The site on this target, a DUF5615 domain-containing protein from Thermococcus, posed a mixed chemical problem. Leucine, isoleucine and alanine side chains from its strands and a helix formed a greasy patch, with lysines and arginines around it. A binder had to cover that patch while finding a place for the charges alongside.

Target sequence: MRYLLDENIPFSLYKELQKKYDVRRVQEIRRGLPDGEVLRIARKEERILVTLDKDFARLQLASRKVTVVLIDIHPPTPWKVTELFVNNIKIVEENLGKLILMREDKVIVL

Starting minibinder, 63 residues: QSPFYIDRDQALRIAYKIAKQFGFSKESQKRIARRALRRFKSNKFELFEFIDVVLEEIEVERQ

The two are predicted to dock like this:
């Protein structure tokens, strides 16, 4: 599985995923990329987009071409974000092409 | 982050998807979706508000 991490995703999640997966960060490509460009890169490179930004939910539902994981916890502390994603990564891999909403106590696939 | 509005058809489909994930029968999915939709005064639904309402109705249906 290949991942694209949006700019606000904690470094600790990047380090954890990098151990086993091909992972890119948006800021390593260019800072401040428009959301449409982020999705285009994720589609072209066949990457699962991981984000904290609810605006990607709208974009995913409109096109349904990119797997998007939206981590929707508040506050999005680095260790909580990392733990939540890692504990539910199997659900992500089982639901490609969908919008996956991760909350503290449940994962919702749309 | 700006509000994301969905129409009634999208809201209905989302309610069914969520209720199905929680293991409800088709009959229960219909009740959950109907009760969730009824809590809105218009046919314009903010996605995350609607998801929260669906989750509340799921808890009601479990009881």
């Amino acid at each position: 599985m290949r991942y694209l991490l949006d700019e606000n995703i904690p470094f600790s999640l990047y380090k954890e995923l990098q151990k086993k997966y091909d992972v890119r960060r948006v800021q390593e490509i260019r800072r401040g990329l428009p959301d449409g460009e982020v999705l285009r890169i994720a589609r072209k490179e066949e990457r699962i987009l991981v984000t904290l930004d609810k605006d990607f939910a709208r974009l995913q539902l409109a096109s349904r071409k990119v797997t998007v994981v939206l981590i929707d916890i508040h506050p999005p502390t680095p260790w909580k974000v990392t733990e939540l994603f890692v504990n539910n990564i199997k659900i992500v891999e089982e639901n490609l092409g969908k919008l996956i909403l991760m909350r503290e106590d449940k994962v919702i696939v749309l | 982050q700006s509000p994301f509005y969905i129409d009634r058809d999208q809201a209905l489909r989302i309610a069914y998807k969520i209720a199905k994930q929680f293991g409800f029968s088709k009959e229960s999915q219909k009740r959950i979706a109907r009760r969730a939709l009824r809590r809105f005064k218009s046919n314009k639904f903010e996605l995350f508000e609607f998801i929260d309402v669906v989750l509340e109705e799921i808890e009601v249906e479990r009881q």

All structures here were models, and every verdict on binding was a prediction drawn from them, with nothing measured. Each mutant was built on the best design up to that point, the working design. Mutated residues always belong to the binder, and the residues they touch belong to the target.

The first mutant combined F48L and L55Q in the binder's third helix. F48 had rested against the target's K54, A57, L70 and L101, and L55 against K106 and I108. Honestly, the prediction looked like a step backward. L48 kept K54 and L101 but lost A57 and L70, while Q55 left K106 and hydrogen bonded to R103. The new bond probably did not repay the lost packing.

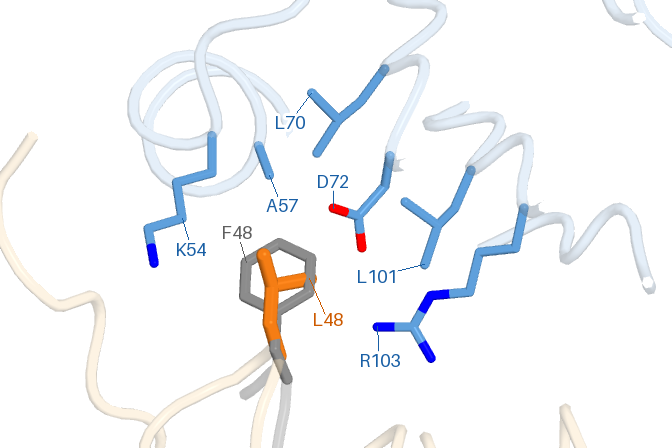
F48L near the target's K54, A57, L70 and L101, with the old side chain gray, the new one orange and target residues blue. Throughout, dashed lines are the polar contacts of just the one model drawn; the text goes by what most predictions agree on, which may be fewer bonds.

Next came E49D and L55E. E49 had no steady partner, and L55 lay on the target's K106 and I108. Following these mutations, the binder was expected to bind more tightly, and it became the working design. E55 kept the leucine's packing and added salt bridges to R103 and K106, while the binder's E59 also paired with K106. Since D49 made no lasting contact, the likelier cause was an acid placed between basic side chains.

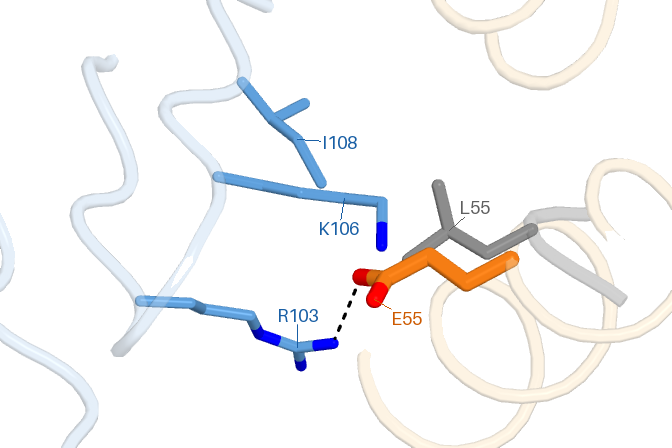
L55E with the target's R103, K106 and I108.

F4W was paired with I51N. F4, in the binder's opening loop, had leaned on the target's R58 and L61, and I51 on L101. With both in place, predicted binding was far weaker. The model could not place the binder with confidence, so I could only suspect the bulkier ring, the polar amide beside a leucine, or both.

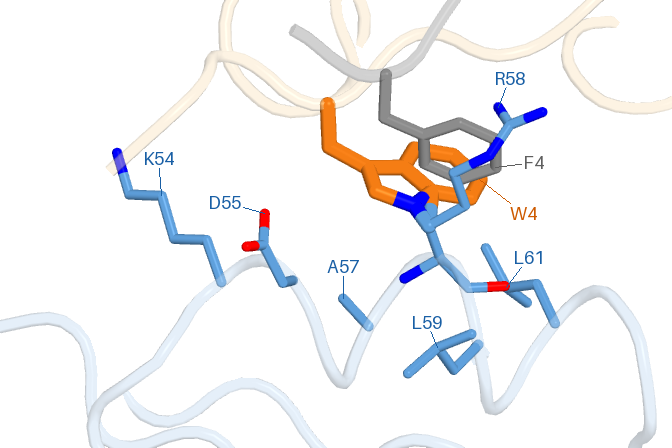
F4W near the target's A57, R58 and L61.

F48L then returned with E55L, replacing the ring that reached the target's A57 and L70 and the acid that paired with R103 and K106. Introducing them sharply lowered predicted affinity, and no reliable pose emerged. Leucine at 55 had been accommodated in the starting design, so giving up the charge and the ring together may have been too much.

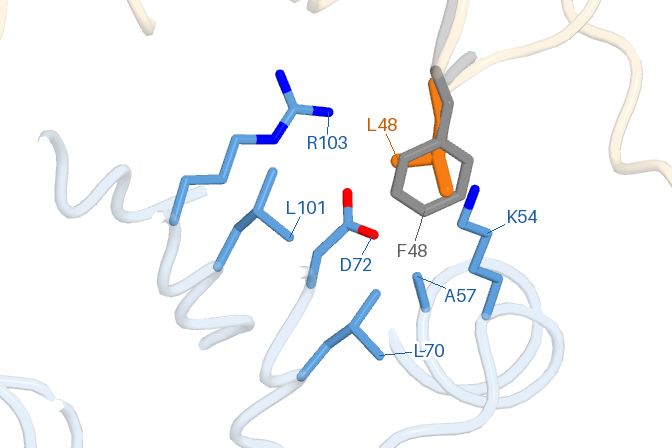
F48L among the target's K54, A57, L70 and L101.

F4E and F48V replaced two phenylalanines, one lying on the target's R58 and L61, the other spanning K54, A57, L70 and L101. For this mutant, we expected much weaker binding than the working design's. Its docking was uncertain. Glutamate might in principle pair with R58, but neither new side chain offered a ring's broad nonpolar surface.

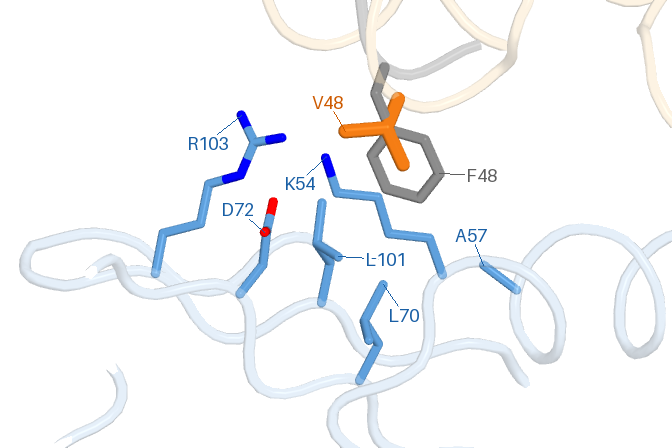
F48V with the target's K54, A57, L70 and L101.

Another mutant carried F22Y and F48M. F22, in the first helix, had covered the target's K106 and I108, while F48 sat in its niche by A57 and L70. Once these were introduced, the design became a far weaker binder in the model. No trustworthy pose remained to show whether the added hydroxyl or the flexible methionine was responsible.

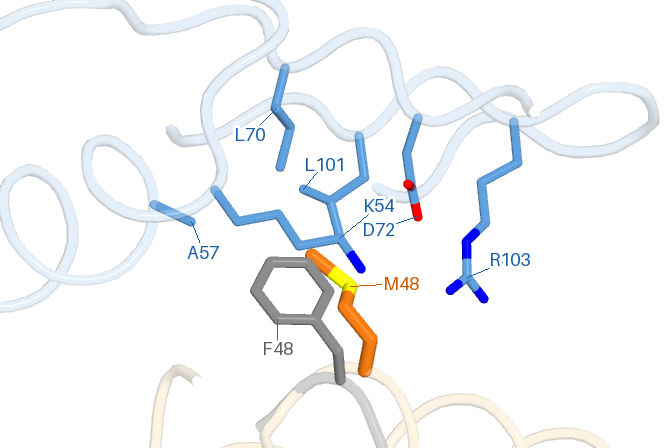
F48M beside the target's A57, L70 and L101.

F48M was also tried with Q1E. Q1 had hydrogen bonded to the target's D53 and touched K54, which F48 shared along with A57, L70 and L101. The prediction looked like a long step backward. E1 only grazed K54 and D55, and M48 retained just K54. Methionine apparently failed to fill the ring's place, and the target's nearby aspartates may have repelled the new acid.

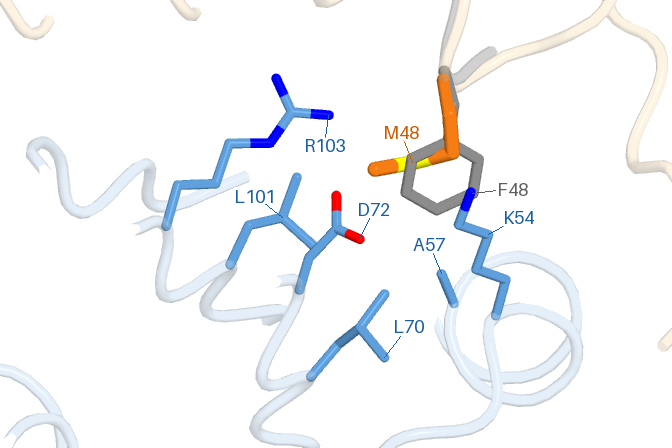
F48M with the target's K54, A57, L70 and L101.

I51V and D52L changed neighbors in the third helix, where I51 had touched the target's L101 and D52 had formed a salt bridge with R103. Following these mutations, the binder was predicted to hold less tightly. V51 touched L110 instead, and L52 merely lay against R103. Trading a charge pair for a nonpolar contact was a plausible cost, though the shorter valine could have contributed.

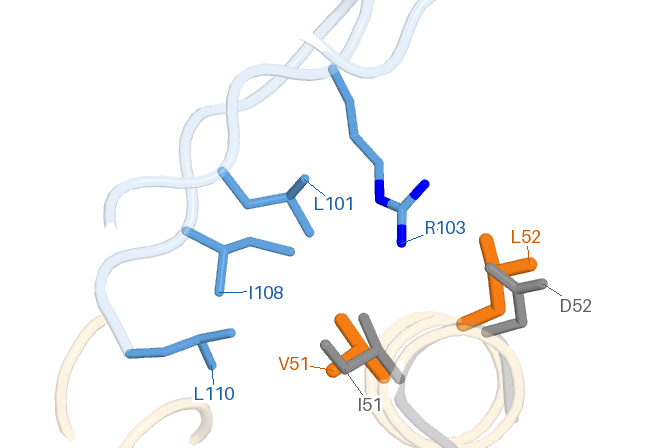
I51V and D52L with the target's L101, R103, I108 and L110.

Q21I came with I51D. Q21 had hydrogen bonded to the backbone of the target's V107 and V109 and rested on I108, while I51 met L101. With these in place, computed binding was much weaker, and the pose was unresolved. Isoleucine's side chain cannot hydrogen bond to a strand, and aspartate would bring charge toward a greasy surface, so either could have hurt.

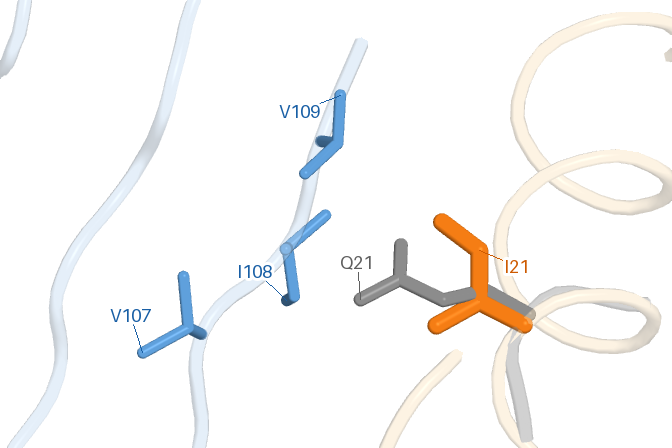
Q21I, laid onto the earlier design's pose, by the target's V107, I108 and V109.

F4Y and I14T each added a hydroxyl. F4 had touched the target's R58 and L61, and I14 had touched L110. Introducing the pair lowered predicted affinity. Y4 kept only R58, and T14 scarcely reached L110, which suggested that poorer coverage of those leucines was the price.

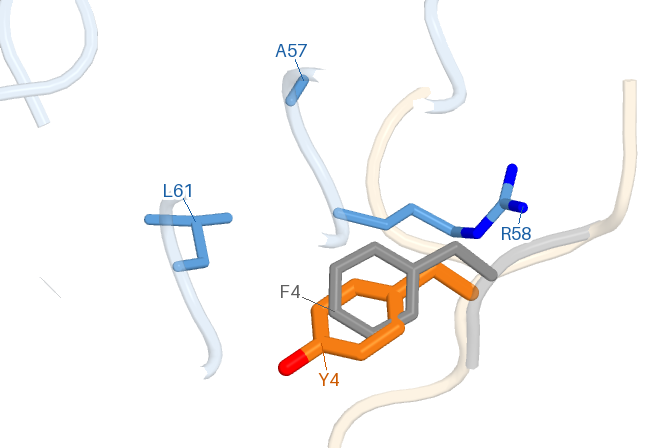
F4Y with the target's A57, R58 and L61.

Then came F22L and L47P. F22 had lain across the target's K106 and I108, whereas L47 only brushed A57 and L61. For this mutant, we expected weaker binding than the working design's. P47 settled on L61, and the binder's E46 paired with the target's R58, but L22 hardly met K106 and left I108. The binder's Q21 also lost its bond to V107, and Q1 let go of the target. The interface seemed to have shifted, losing more than it gained.

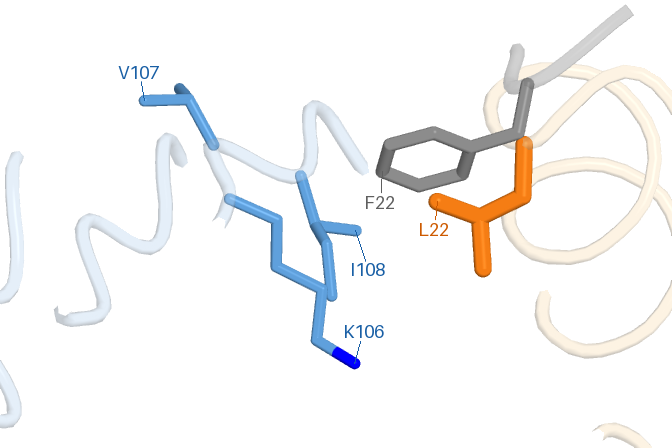
F22L with the target's K106, V107 and I108.

Q10R and I58E altered two positions with no steady hold on the target. Once they were introduced, the design became a tighter binder by prediction and took over as the working design. R10 hydrogen bonded to the backbone of L61, and E58 formed a salt bridge with K106, replacing the one from the binder's E59. Arginine's reach or a better placed acid could each have explained the gain.

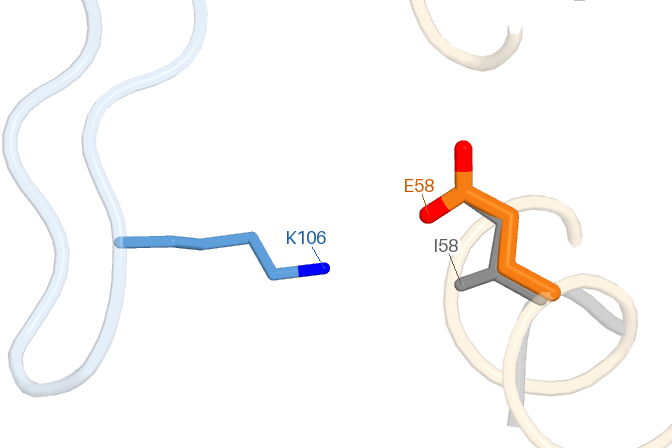
I58E with the target's K106.

Q21N was combined with F48I. Q21 had bonded to the target's backbone at V107 and V109, and F48 still contacted K54, A57, L70 and L101. Honestly, the modeled result looked like a major setback, with no dependable pose. Asparagine keeps the amide but may have been too short to reach the strand, and branched isoleucine is a poor copy of a flat ring.

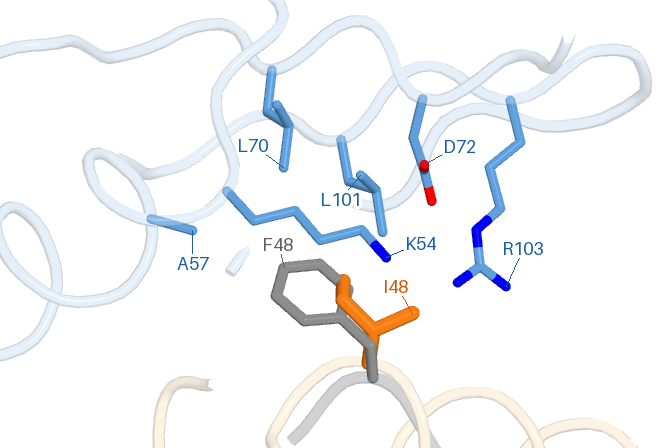
F48I with the target's K54, A57, L70 and L101.

F4Y reappeared with F22Q, changing the rings on the target's R58 and L61 and on K106 and I108. Following these mutations, the binder was expected to bind less tightly. Y4 kept only R58 and Q22 only K106. The binder's I18 also slipped off L110, and Q21 lost its V107 bond and I108 contact. I inferred that F22 helped seat the first helix along the strand.

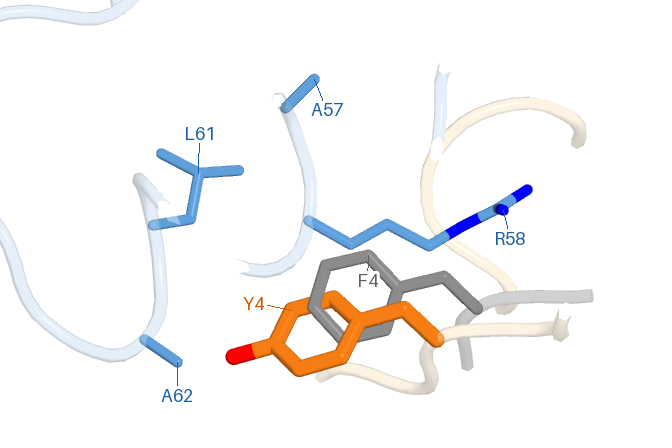
F4Y near the target's R58, L61 and A62.

R38N was tested with L47F. R38, in the second helix, had no regular contact, and L47 just skimmed the target's A57 and L61. With these in place, predicted binding was stronger, and this became the working design. F47 packed against A57, L61, L101 and L110, taking over L101 from the binder's F48, while I14 gained contact with L110 and I51 with R103. N38 stayed off the interface, so the larger ring probably helped by filling an underused hollow.

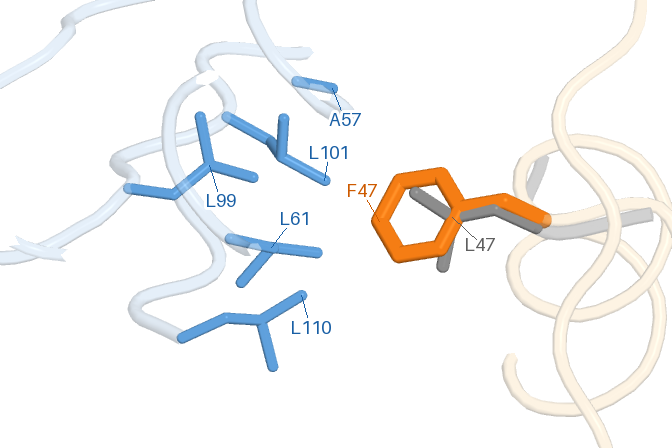
L47F among the target's A57, L61, L99, L101 and L110.

F47Y and E55I followed. F47 had occupied that hollow, and E55 had paired with the target's R103 while lying on K106 and I108. Introducing them reduced computed affinity. Y47 exchanged L101 for L99, and I55 kept the packing without the salt bridge. The binder's E58 also lost its pairing with K106. New hydrogen bonds elsewhere apparently did not offset the missing charge pairs and the shifted ring.

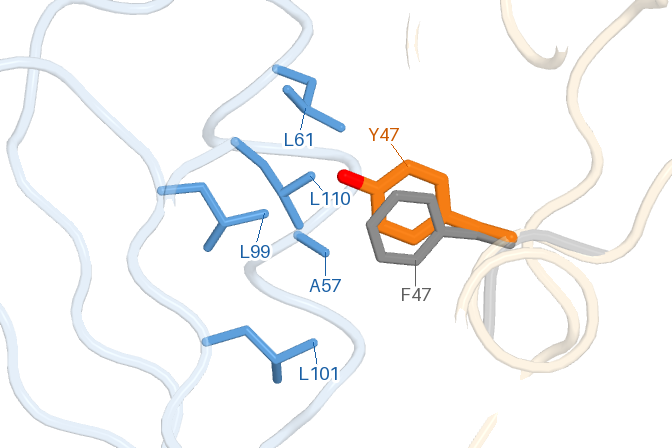
F47Y with the target's A57, L61, L99, L101 and L110.

K17R and I18L were conservative changes in the first helix. K17 had touched the target's L110 and sat near the like-charged R64, while I18 lay on I108 and L110. For this mutant, we expected far weaker binding than the working design's. Both new residues kept the same partners, so the contacts did not explain the drop.

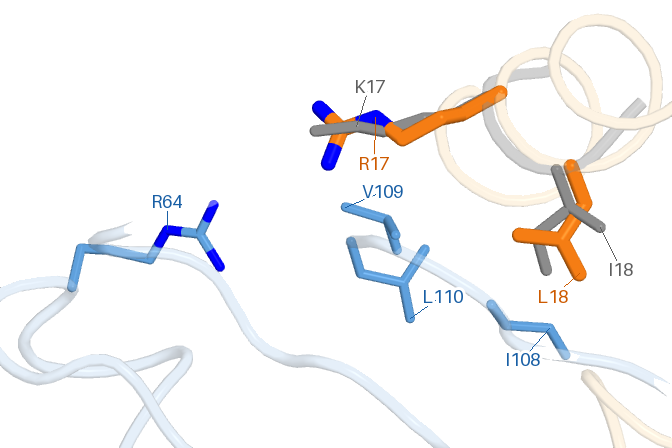
K17R and I18L with the target's R64, I108 and L110.

F4Y was then joined with E55H. F4 had rested on the target's R58 and L61, and E55 had engaged R103, K106 and I108. Once these were introduced, the design became a much weaker binder in the model. Y4 kept both partners this time, but H55 lost R103 and I108, holding only K106 through packing and a hydrogen bond. That pointed toward the loss of the acid, though the mutations were not separated.

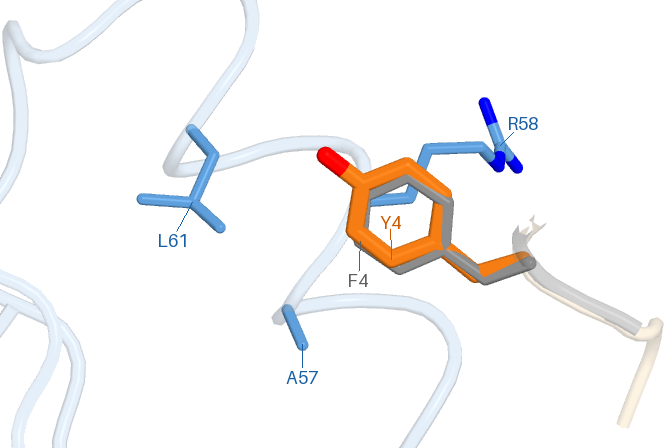
F4Y alongside the target's A57, R58 and L61.

The best design overall was therefore the R38N and L47F mutant, which also carried E49D, L55E, Q10R and I58E. Its interface was modeled with confidence, and it was predicted to bind far better than the starting design.

Final sequence: QSPFYIDRDRALRIAYKIAKQFGFSKESQKRIARRALNRFKSNKFEFFDFIDVVEEEEEVERQ

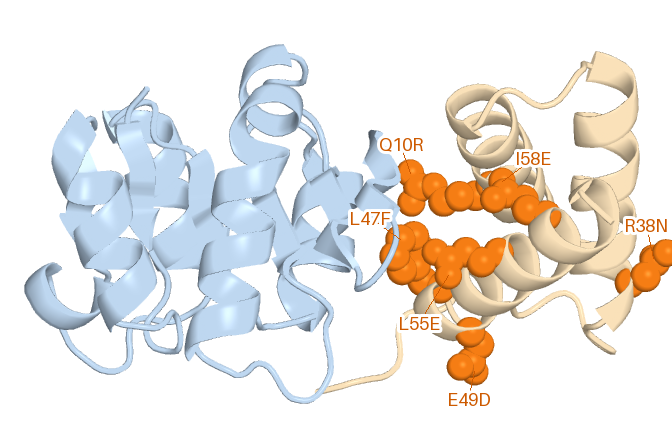
The final complex, with the target pale blue, the binder pale orange and side chains that differ from the start as orange spheres.

The predictions favored a nonpolar center with acids along one edge, although mutations always came in pairs and no single position's share was certain. Phenylalanines at binder positions 47 and 48 covered the target's A57, L61, L70, L101 and L110, and every mutant that replaced F48 fared worse. The binder's F4 suited R58 and L61, and its F22 suited K106 and I108. Isoleucines at binder positions 14 and 18 covered L110, while Q21 had the length and the amide to bond to the target's backbone at V107 and V109. Facing the target's R103 and K106, the models preferred the binder's D52, E55 and E58. The changes they disfavored were shrinking the phenylalanines or adding hydroxyls to them, putting polar side chains at binder position 51, shortening Q21 or removing its amide, and stripping the acids from that basic edge.